A tryptophan sits in the middle of this site on an MmcQ/YjbR family DNA-binding protein from Pseudomonadota, with an acidic patch to one side and a helix leading out to a tyrosine on the other. The binder is a helical miniprotein of 64 residues. All structures and binding outcomes here come from computation, not measurement.

Target sequence: MTGGGRYPPVMLTPDDVRRIALGQPEAYEADHHGMPSFRVGKKIFCTIHQDQPRAMLKLDPEDQRNLCEADPGVIEAVAGYWGANGSTFVWFEKVEAGRFADLMWMAWAQVAPKRLVALASTRIYKGG

Starting binder: MSEEELLIEAGKKAIEEYEKTGYIGYVLAALVLFRKALKLNPRNREVREIYERLRRIFKEAARR

The predicted pose of the binder on its target:
């Protein structure tokens, strides 16, 4: 049967994406050539496209390859040089909120200072 | 604790959560954390072996 991911019952909006991005430790928003961008330590981990329901997430190229293989039509590398360096489109209307939050964390963790990633992850797993 | 040790600790806890829940998101988290630890100390043989095992787990899960 033909591909293409099913849409979840409640589709993410650009405002949802913005809230999920800003929920990452020390994340902040700034303009990037007229697009909303989300940064930590002055590095971009996400931008939101305003003309299509997709976000760009900066992922490690290995993670990008694995995710694109696992979820074709929903996750795809940006064309050319940028995609080869980990820039990845996610069609967020086709992704359940919890899963999208996990992808956002991966992007944030890719560019965030290693000590911040370590400390934030330790707090998540402390239980209690 | 060093940054490497903190990253390794967090990665191992992510593996524990994966083992308890089966949720693949924890494997992805562990891969990110161990990759960063290996950037700080590329000669950590134990972490490299764990990382390679997690890579295989993810690839197998992604094909299902």
């Amino acid at each position: 049967m033909t591909g293409g991911g099913r849409y979840p019952p409640v589709m993410l909006t650009p405002d949802d994406v913005r809230r999920i991005a800003l929920g990452q430790p020390e994340a902040y928003e700034a303009d990037h050539h007229g697009m909303p961008s989300f940064r930590v330590g002055k590095k971009i981990f996400c931008t939101i496209h305003q003309d299509q329901p997709r976000a760009m997430l900066k992922l490690d190229p290995e993670d990008q390859r694995n995710l694109c293989e696992a979820d074709p039509g929903v996750i795809e590398a940006v064309a050319g040089y940028w995609g080869a360096n980990g820039s990845t489109f996610v069609w967020f209307e086709k992704v359940e909120a919890g899963r999208f939050a996990d992808l956002m964390w991966m992007a944030w963790a890719q560019v965030a200072p290693k000590r911040l990633v370590a400390l934030a992850s330790t707090r998540i797993y402390k239980g209690g | 604790m060093s940054e490497e040790e903190l990253l390794i600790e967090a990665g191992k806890k992510a593996i524990e959560e994966y083992e308890k829940t089966g949720y693949i998101g924890y494997v992805l988290a562990a891969l990110v954390l161990f990759r960063k630890a290996l950037k700080l100390n590329p000669r950590n043989r134990e972490v490299r072996e764990i990382y390679e095992r997690l890579r295989r787990i993810f690839k197998e899960a992604a094909r299902r």

The binder's first helix follows the target from R115 to Y125. Its second covers the tryptophan, target W105, and its third faces target E62, N66 and A70. Each variant is built on the running best, initially the starting binder, and compared with it.

## A shorter acid at 17

What does E17->D do in the first helix? Predicted binding is reduced. The glutamate rests against target Y125, while aspartate, one carbon shorter, only grazes it. With the charge preserved, reach is the likely issue.

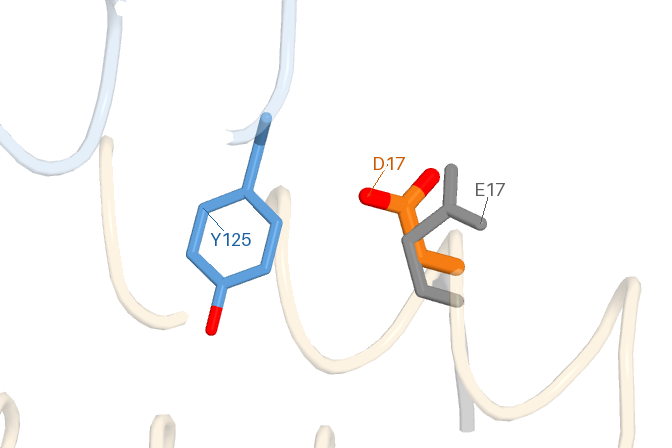
E17->D beside target Y125, with the old side chain in gray, the new one in orange and the target in blue. Throughout, dashed lines are the polar contacts of just the one model drawn; the description keeps to bonds found in a majority of the models.

## More bulk at 62

How does A62->I fare in the third helix? It is predicted to be very damaging. The alanine touches target A70, but the variant has no reliably modelled pose, so contacts cannot tell us why.

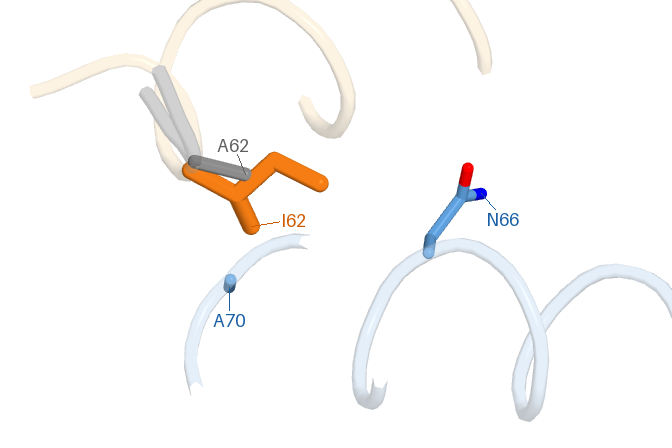
A62->I with target N66 and A70.

## Leucine at 58

What comes of F58->L in the third helix? It underperforms badly in silico. Both side chains lie against target N66, but binder K59 loses its hydrogen bond to that residue, and contacts slip along the first helix. The broad, flat ring may seat the binder better.

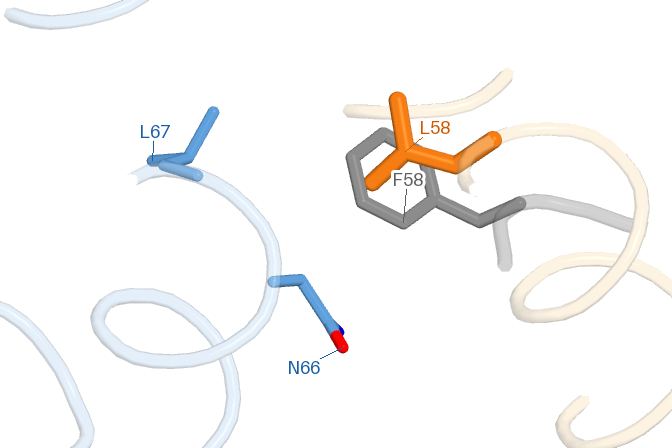
F58->L with target N66 and L67.

## Tryptophan at 40

How does the second helix take L40->W? The substitution is predicted to weaken binding sharply. Tryptophan meets target K114 just as leucine does, and contacts elsewhere are both gained and lost, leaving no clear cause.

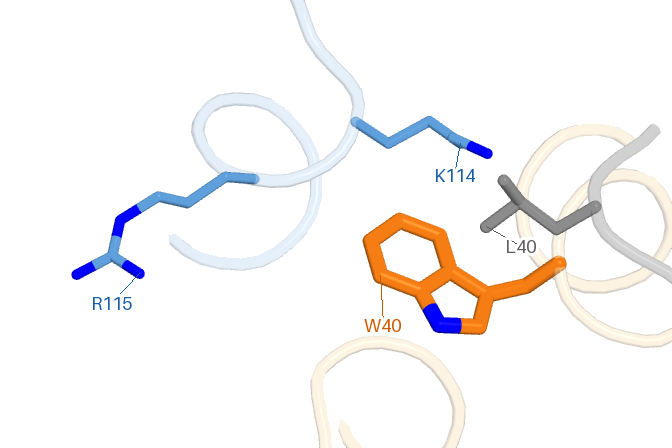
L40->W with target K114 and R115.

## Reversing the charge at 36

What happens with K36->E in the second helix? Predicted binding is greatly reduced. The lysine hydrogen-bonds to the backbone of target A109 and Q110 and leans on target V117. Glutamate cannot donate those bonds and instead forms a salt bridge with target K114. The binder shifts and sheds first-helix contacts, apparently a high price for the new pairing.

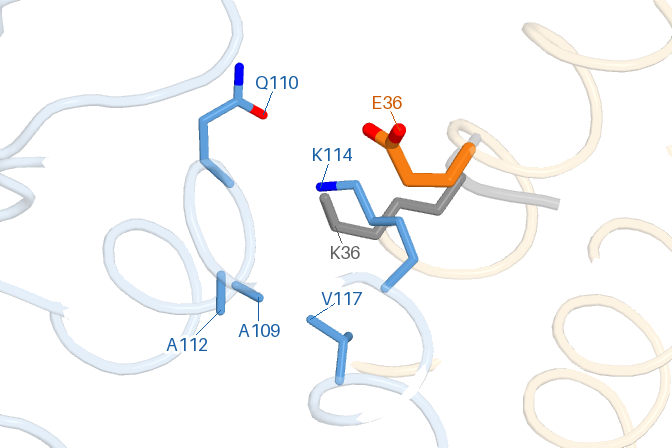
K36->E with target A109, Q110, K114 and V117.

## An isomer at 24

Does I24->L, at the start of the second helix, matter? It is predicted to be helpful, and this variant becomes the running best. Neither residue keeps contact with the target, so the effect is probably indirect, perhaps reflecting leucine's greater ease in a helix. Binder R35 gains a salt bridge to target E62, while binder A62 eases away from target A70.

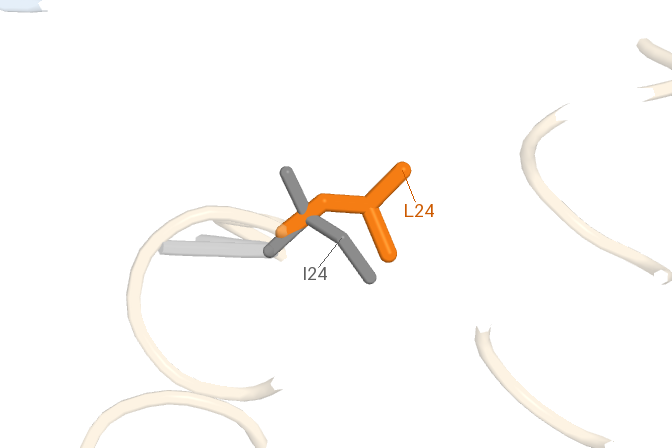
I24->L, with no target residue near enough to show.

## Pairing 13 and 62

What about K13->E + A62->I, in the first and third helices? The pair is predicted to be harmful. The isoleucine reaches target E69 and A70, but the glutamate gives up the lysine's contact with target Y125, and binder A10 leaves target S121. This variant alone cannot apportion the blame.

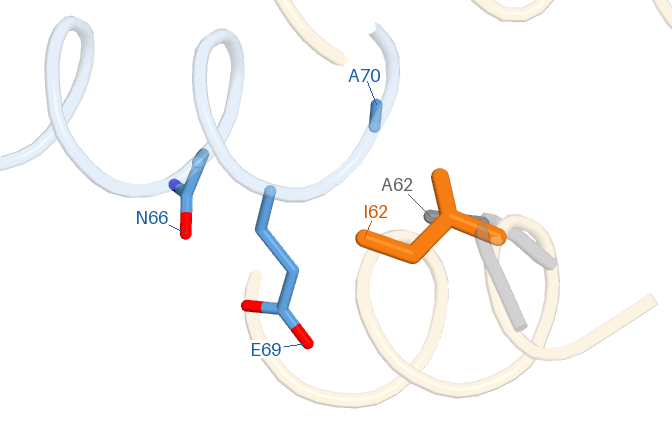
The A62->I half of the pair, with target N66, E69 and A70.

## Position 13 alone

How does K13->E do by itself? It is predicted to be very harmful. Glutamate abandons target Y125 and merely brushes target T122, and binder A14 loses the tyrosine too. Lysine's long hydrocarbon stem and positive tip plausibly suit an aromatic ring better than a carboxylate does.

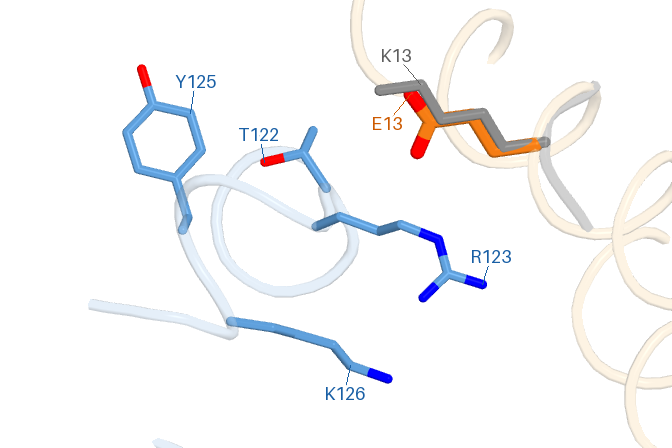
K13->E with target T122, R123, Y125 and K126.

## Position 62 alone

And A62->I by itself, with binder L24 now in place? It heavily underperforms the running best in silico. Where alanine skims target A70, isoleucine presses on both N66 and A70, but the bridge from binder R35 to target E62 disappears. The contacts do not explain why each single substitution fares worse than the pair.

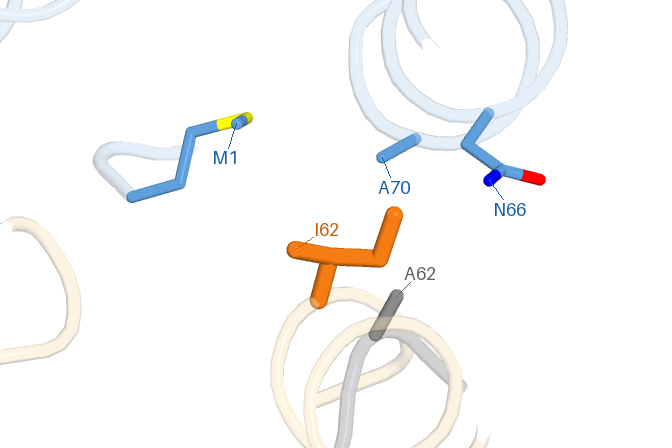
A62->I with target M1, N66 and A70.

## A ring at 55

What does R55->Y bring to the third helix? Predicted binding is much reduced. Arginine forms a salt bridge with target E62, which a neutral tyrosine cannot do. That is a plausible cause, although the variant's placement is too uncertain to confirm it.

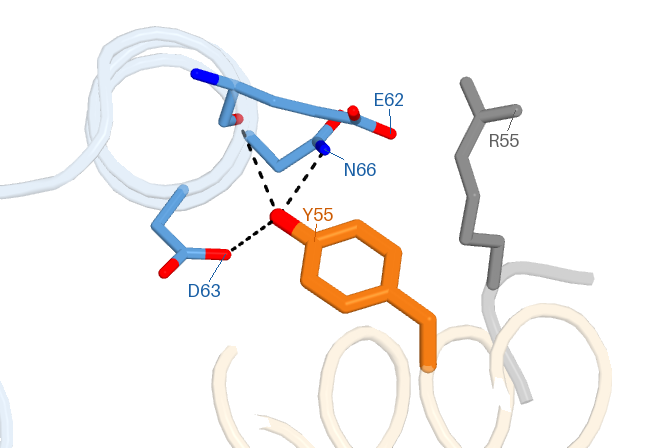
R55->Y with target E62, D63 and N66.

## Histidine at 23

How does Y23->H play out in the loop before the second helix? It is predicted to be highly damaging. Tyrosine lies against target D102 and hydrogen-bonds to it, whereas histidine finds no lasting partner. The shorter side chain probably cannot span the gap.

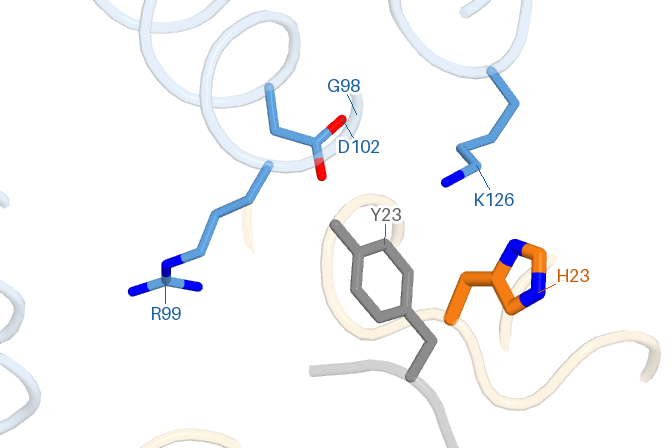
Y23->H with target G98, R99, D102 and K126.

## Valine at 7

What is the effect of L7->V in the first helix? It is predicted to weaken binding considerably. Leucine covers a nonpolar patch formed by target V117 and A118. The variant yields no dependable pose, but valine's shorter reach and lower helix preference could both contribute.

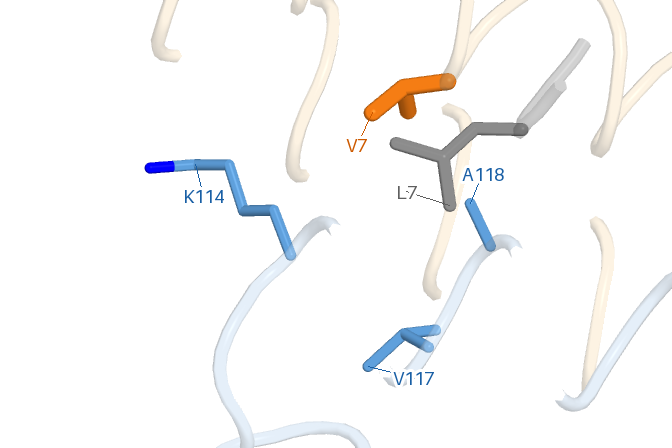
L7->V with target K114, V117 and A118.

## Pairing 36 and 62

Where does K36->Q + A62->I lead? Predicted binding is improved, and both substitutions join L24 in the running best. Glutamine keeps the hydrogen bond to the backbone of target A109, though not the lysine's packing, while isoleucine settles against target E69 and A70.

Since A62->I alone is harmful on the same background, the change at 36 matters in this combination. Removing a positive charge near target K114 may help, but K36->Q is not tested alone.

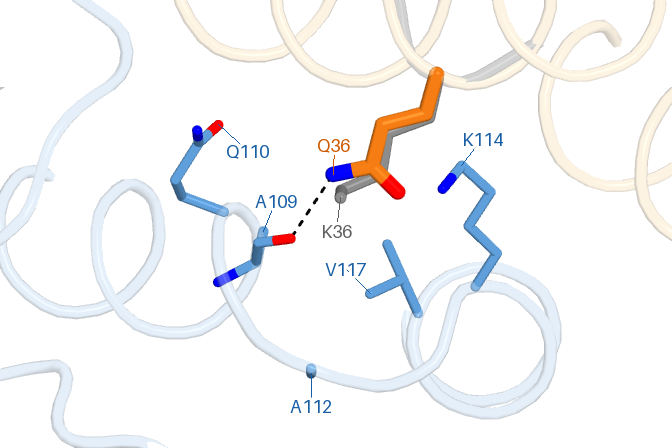
K36->Q with target A109, Q110, K114 and V117.

## Methionine at 55

How does R55->M compare? It underperforms by a wide margin in silico. Methionine touches target D63 and N66, but the salt bridge to target E62 is gone, and binder A29 comes off target W105. Together with the tyrosine result, this suggests that the acidic patch wants a positive partner here.

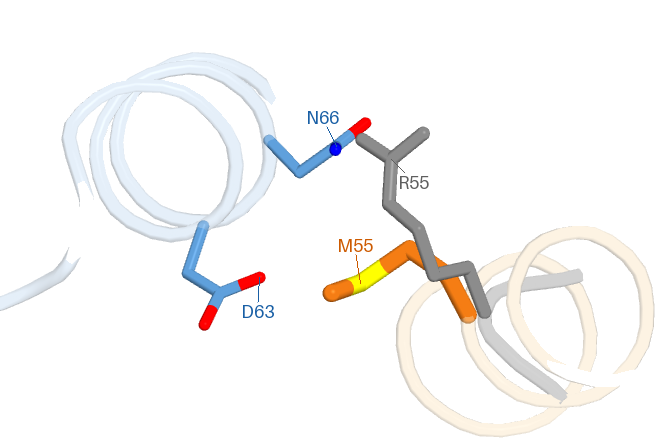
R55->M with target D63 and N66, the old binder overlaid on the new pose.

## Alanine at 6

What follows from L6->A in the first helix? Predicted binding is steeply reduced. Leucine nestles against target A118, which alanine hardly reaches. With so small a residue on the target side, the binder probably has to supply the bulk.

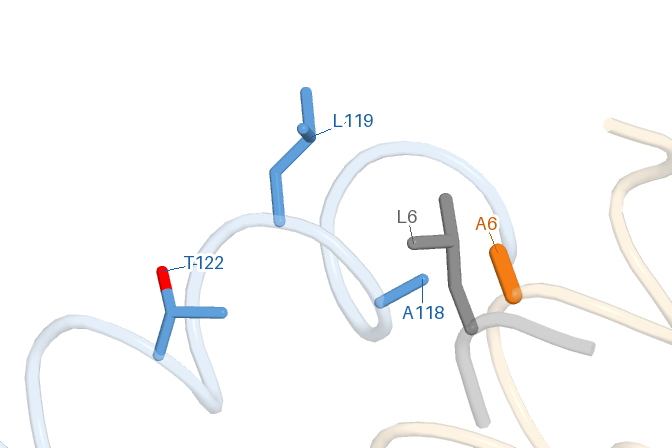
L6->A with target A118, L119 and T122.

## A hydroxyl at 10

What does A10->S change in the first helix? It is predicted to be strongly harmful. Serine retains alanine's contact with target S121 and adds a hydrogen bond, but binder R35 loses its bridge to target E62 and binder Q36 its bond to target A109. The new bond may not repay the cost of taking a hydroxyl out of water.

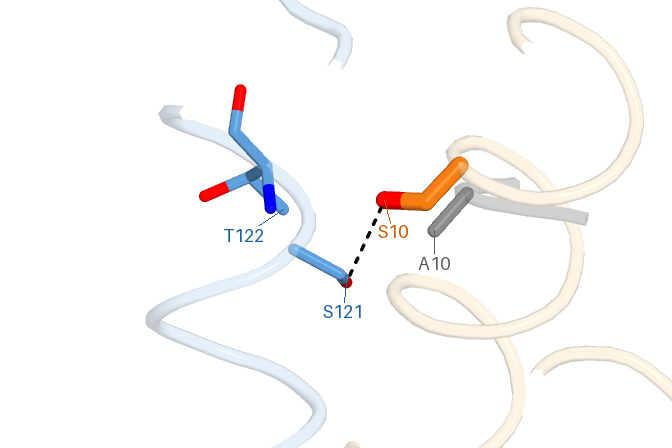
A10->S with target S121 and T122.

## Isoleucine at 36

How does Q36->I turn out? It is predicted to strengthen binding and is carried into the running best. The hydrogen bond to target A109 gives way to nonpolar contact with target K114 and V117, and binder L33 now reaches target Y125. Hydrophobic packing here seems to be worth more than the backbone bond.

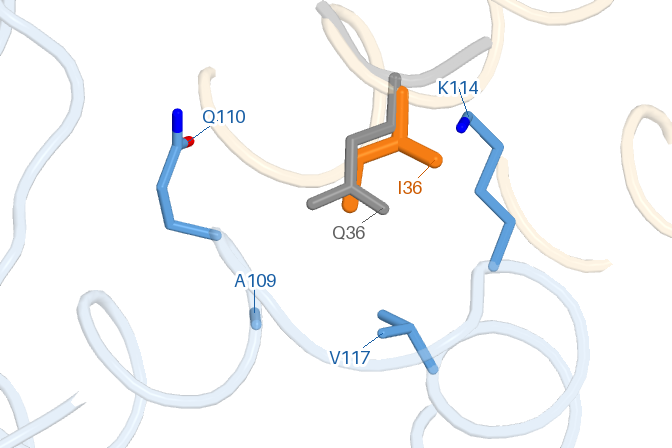
Q36->I with target A109, Q110, K114 and V117.

## Larger residues at 10 and 14

What does A10->I + A14->Y do to the first helix? The pair is predicted to be severely damaging. Isoleucine extends beyond target S121 to T122 and Y125, and the new tyrosine touches target Y125 as the alanine did. However, binder Y26 and L33 both lose that ring. The added bulk may screen it from the second helix, though neither substitution can be singled out.

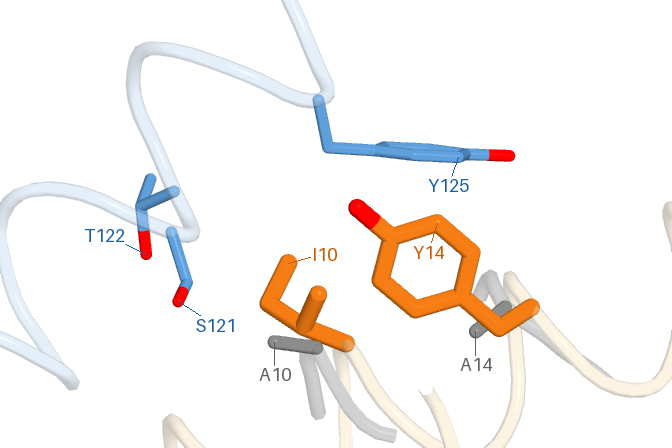
A10->I + A14->Y with target S121, T122 and Y125.

## The resulting design

The overall best carries I24->L + K36->I + A62->I and far outperforms the starting binder in silico.

Final binder: MSEEELLIEAGKKAIEEYEKTGYLGYVLAALVLFRIALKLNPRNREVREIYERLRRIFKEAIRR

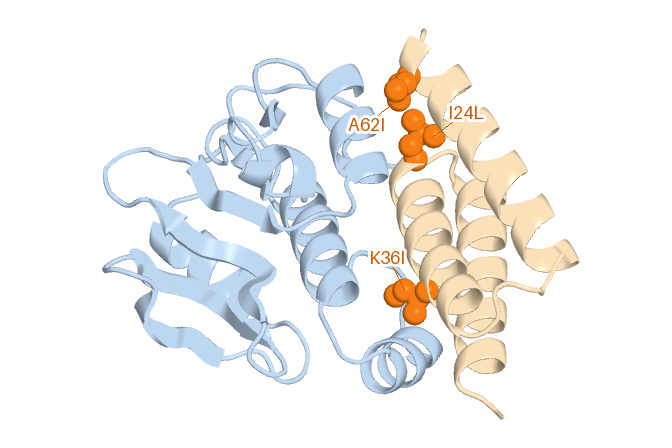
The final complex, with the target in pale blue, the binder in pale orange and side chains that differ from the start as orange spheres.

## What this target wants

The predictions favor a nonpolar center, with binder L28, A29, V32 and L33 over target W105 and M106, and isoleucine at 36 against target K114 and V117. Along the first helix, they favor leucines at 6 and 7 beside target A118, alanines at 10 and 14, and lysine at 13 against target Y125.

Around that center, binder R35 and R55 supply positive charge to target D60, E62 and D63, binder Y23 hydrogen-bonds to target D102, and binder F58 lays a ring on target N66. Leucine at 24 appears to help indirectly, while isoleucine at 62 features in an improvement only alongside a change at 36.

On the binder, the predictions argue against acids at 13 or 36, neutral replacements at 55, smaller side chains at 6, 7, 17, 23 or 58, serine at 10, tryptophan at 40, and enlarging 10 and 14 together.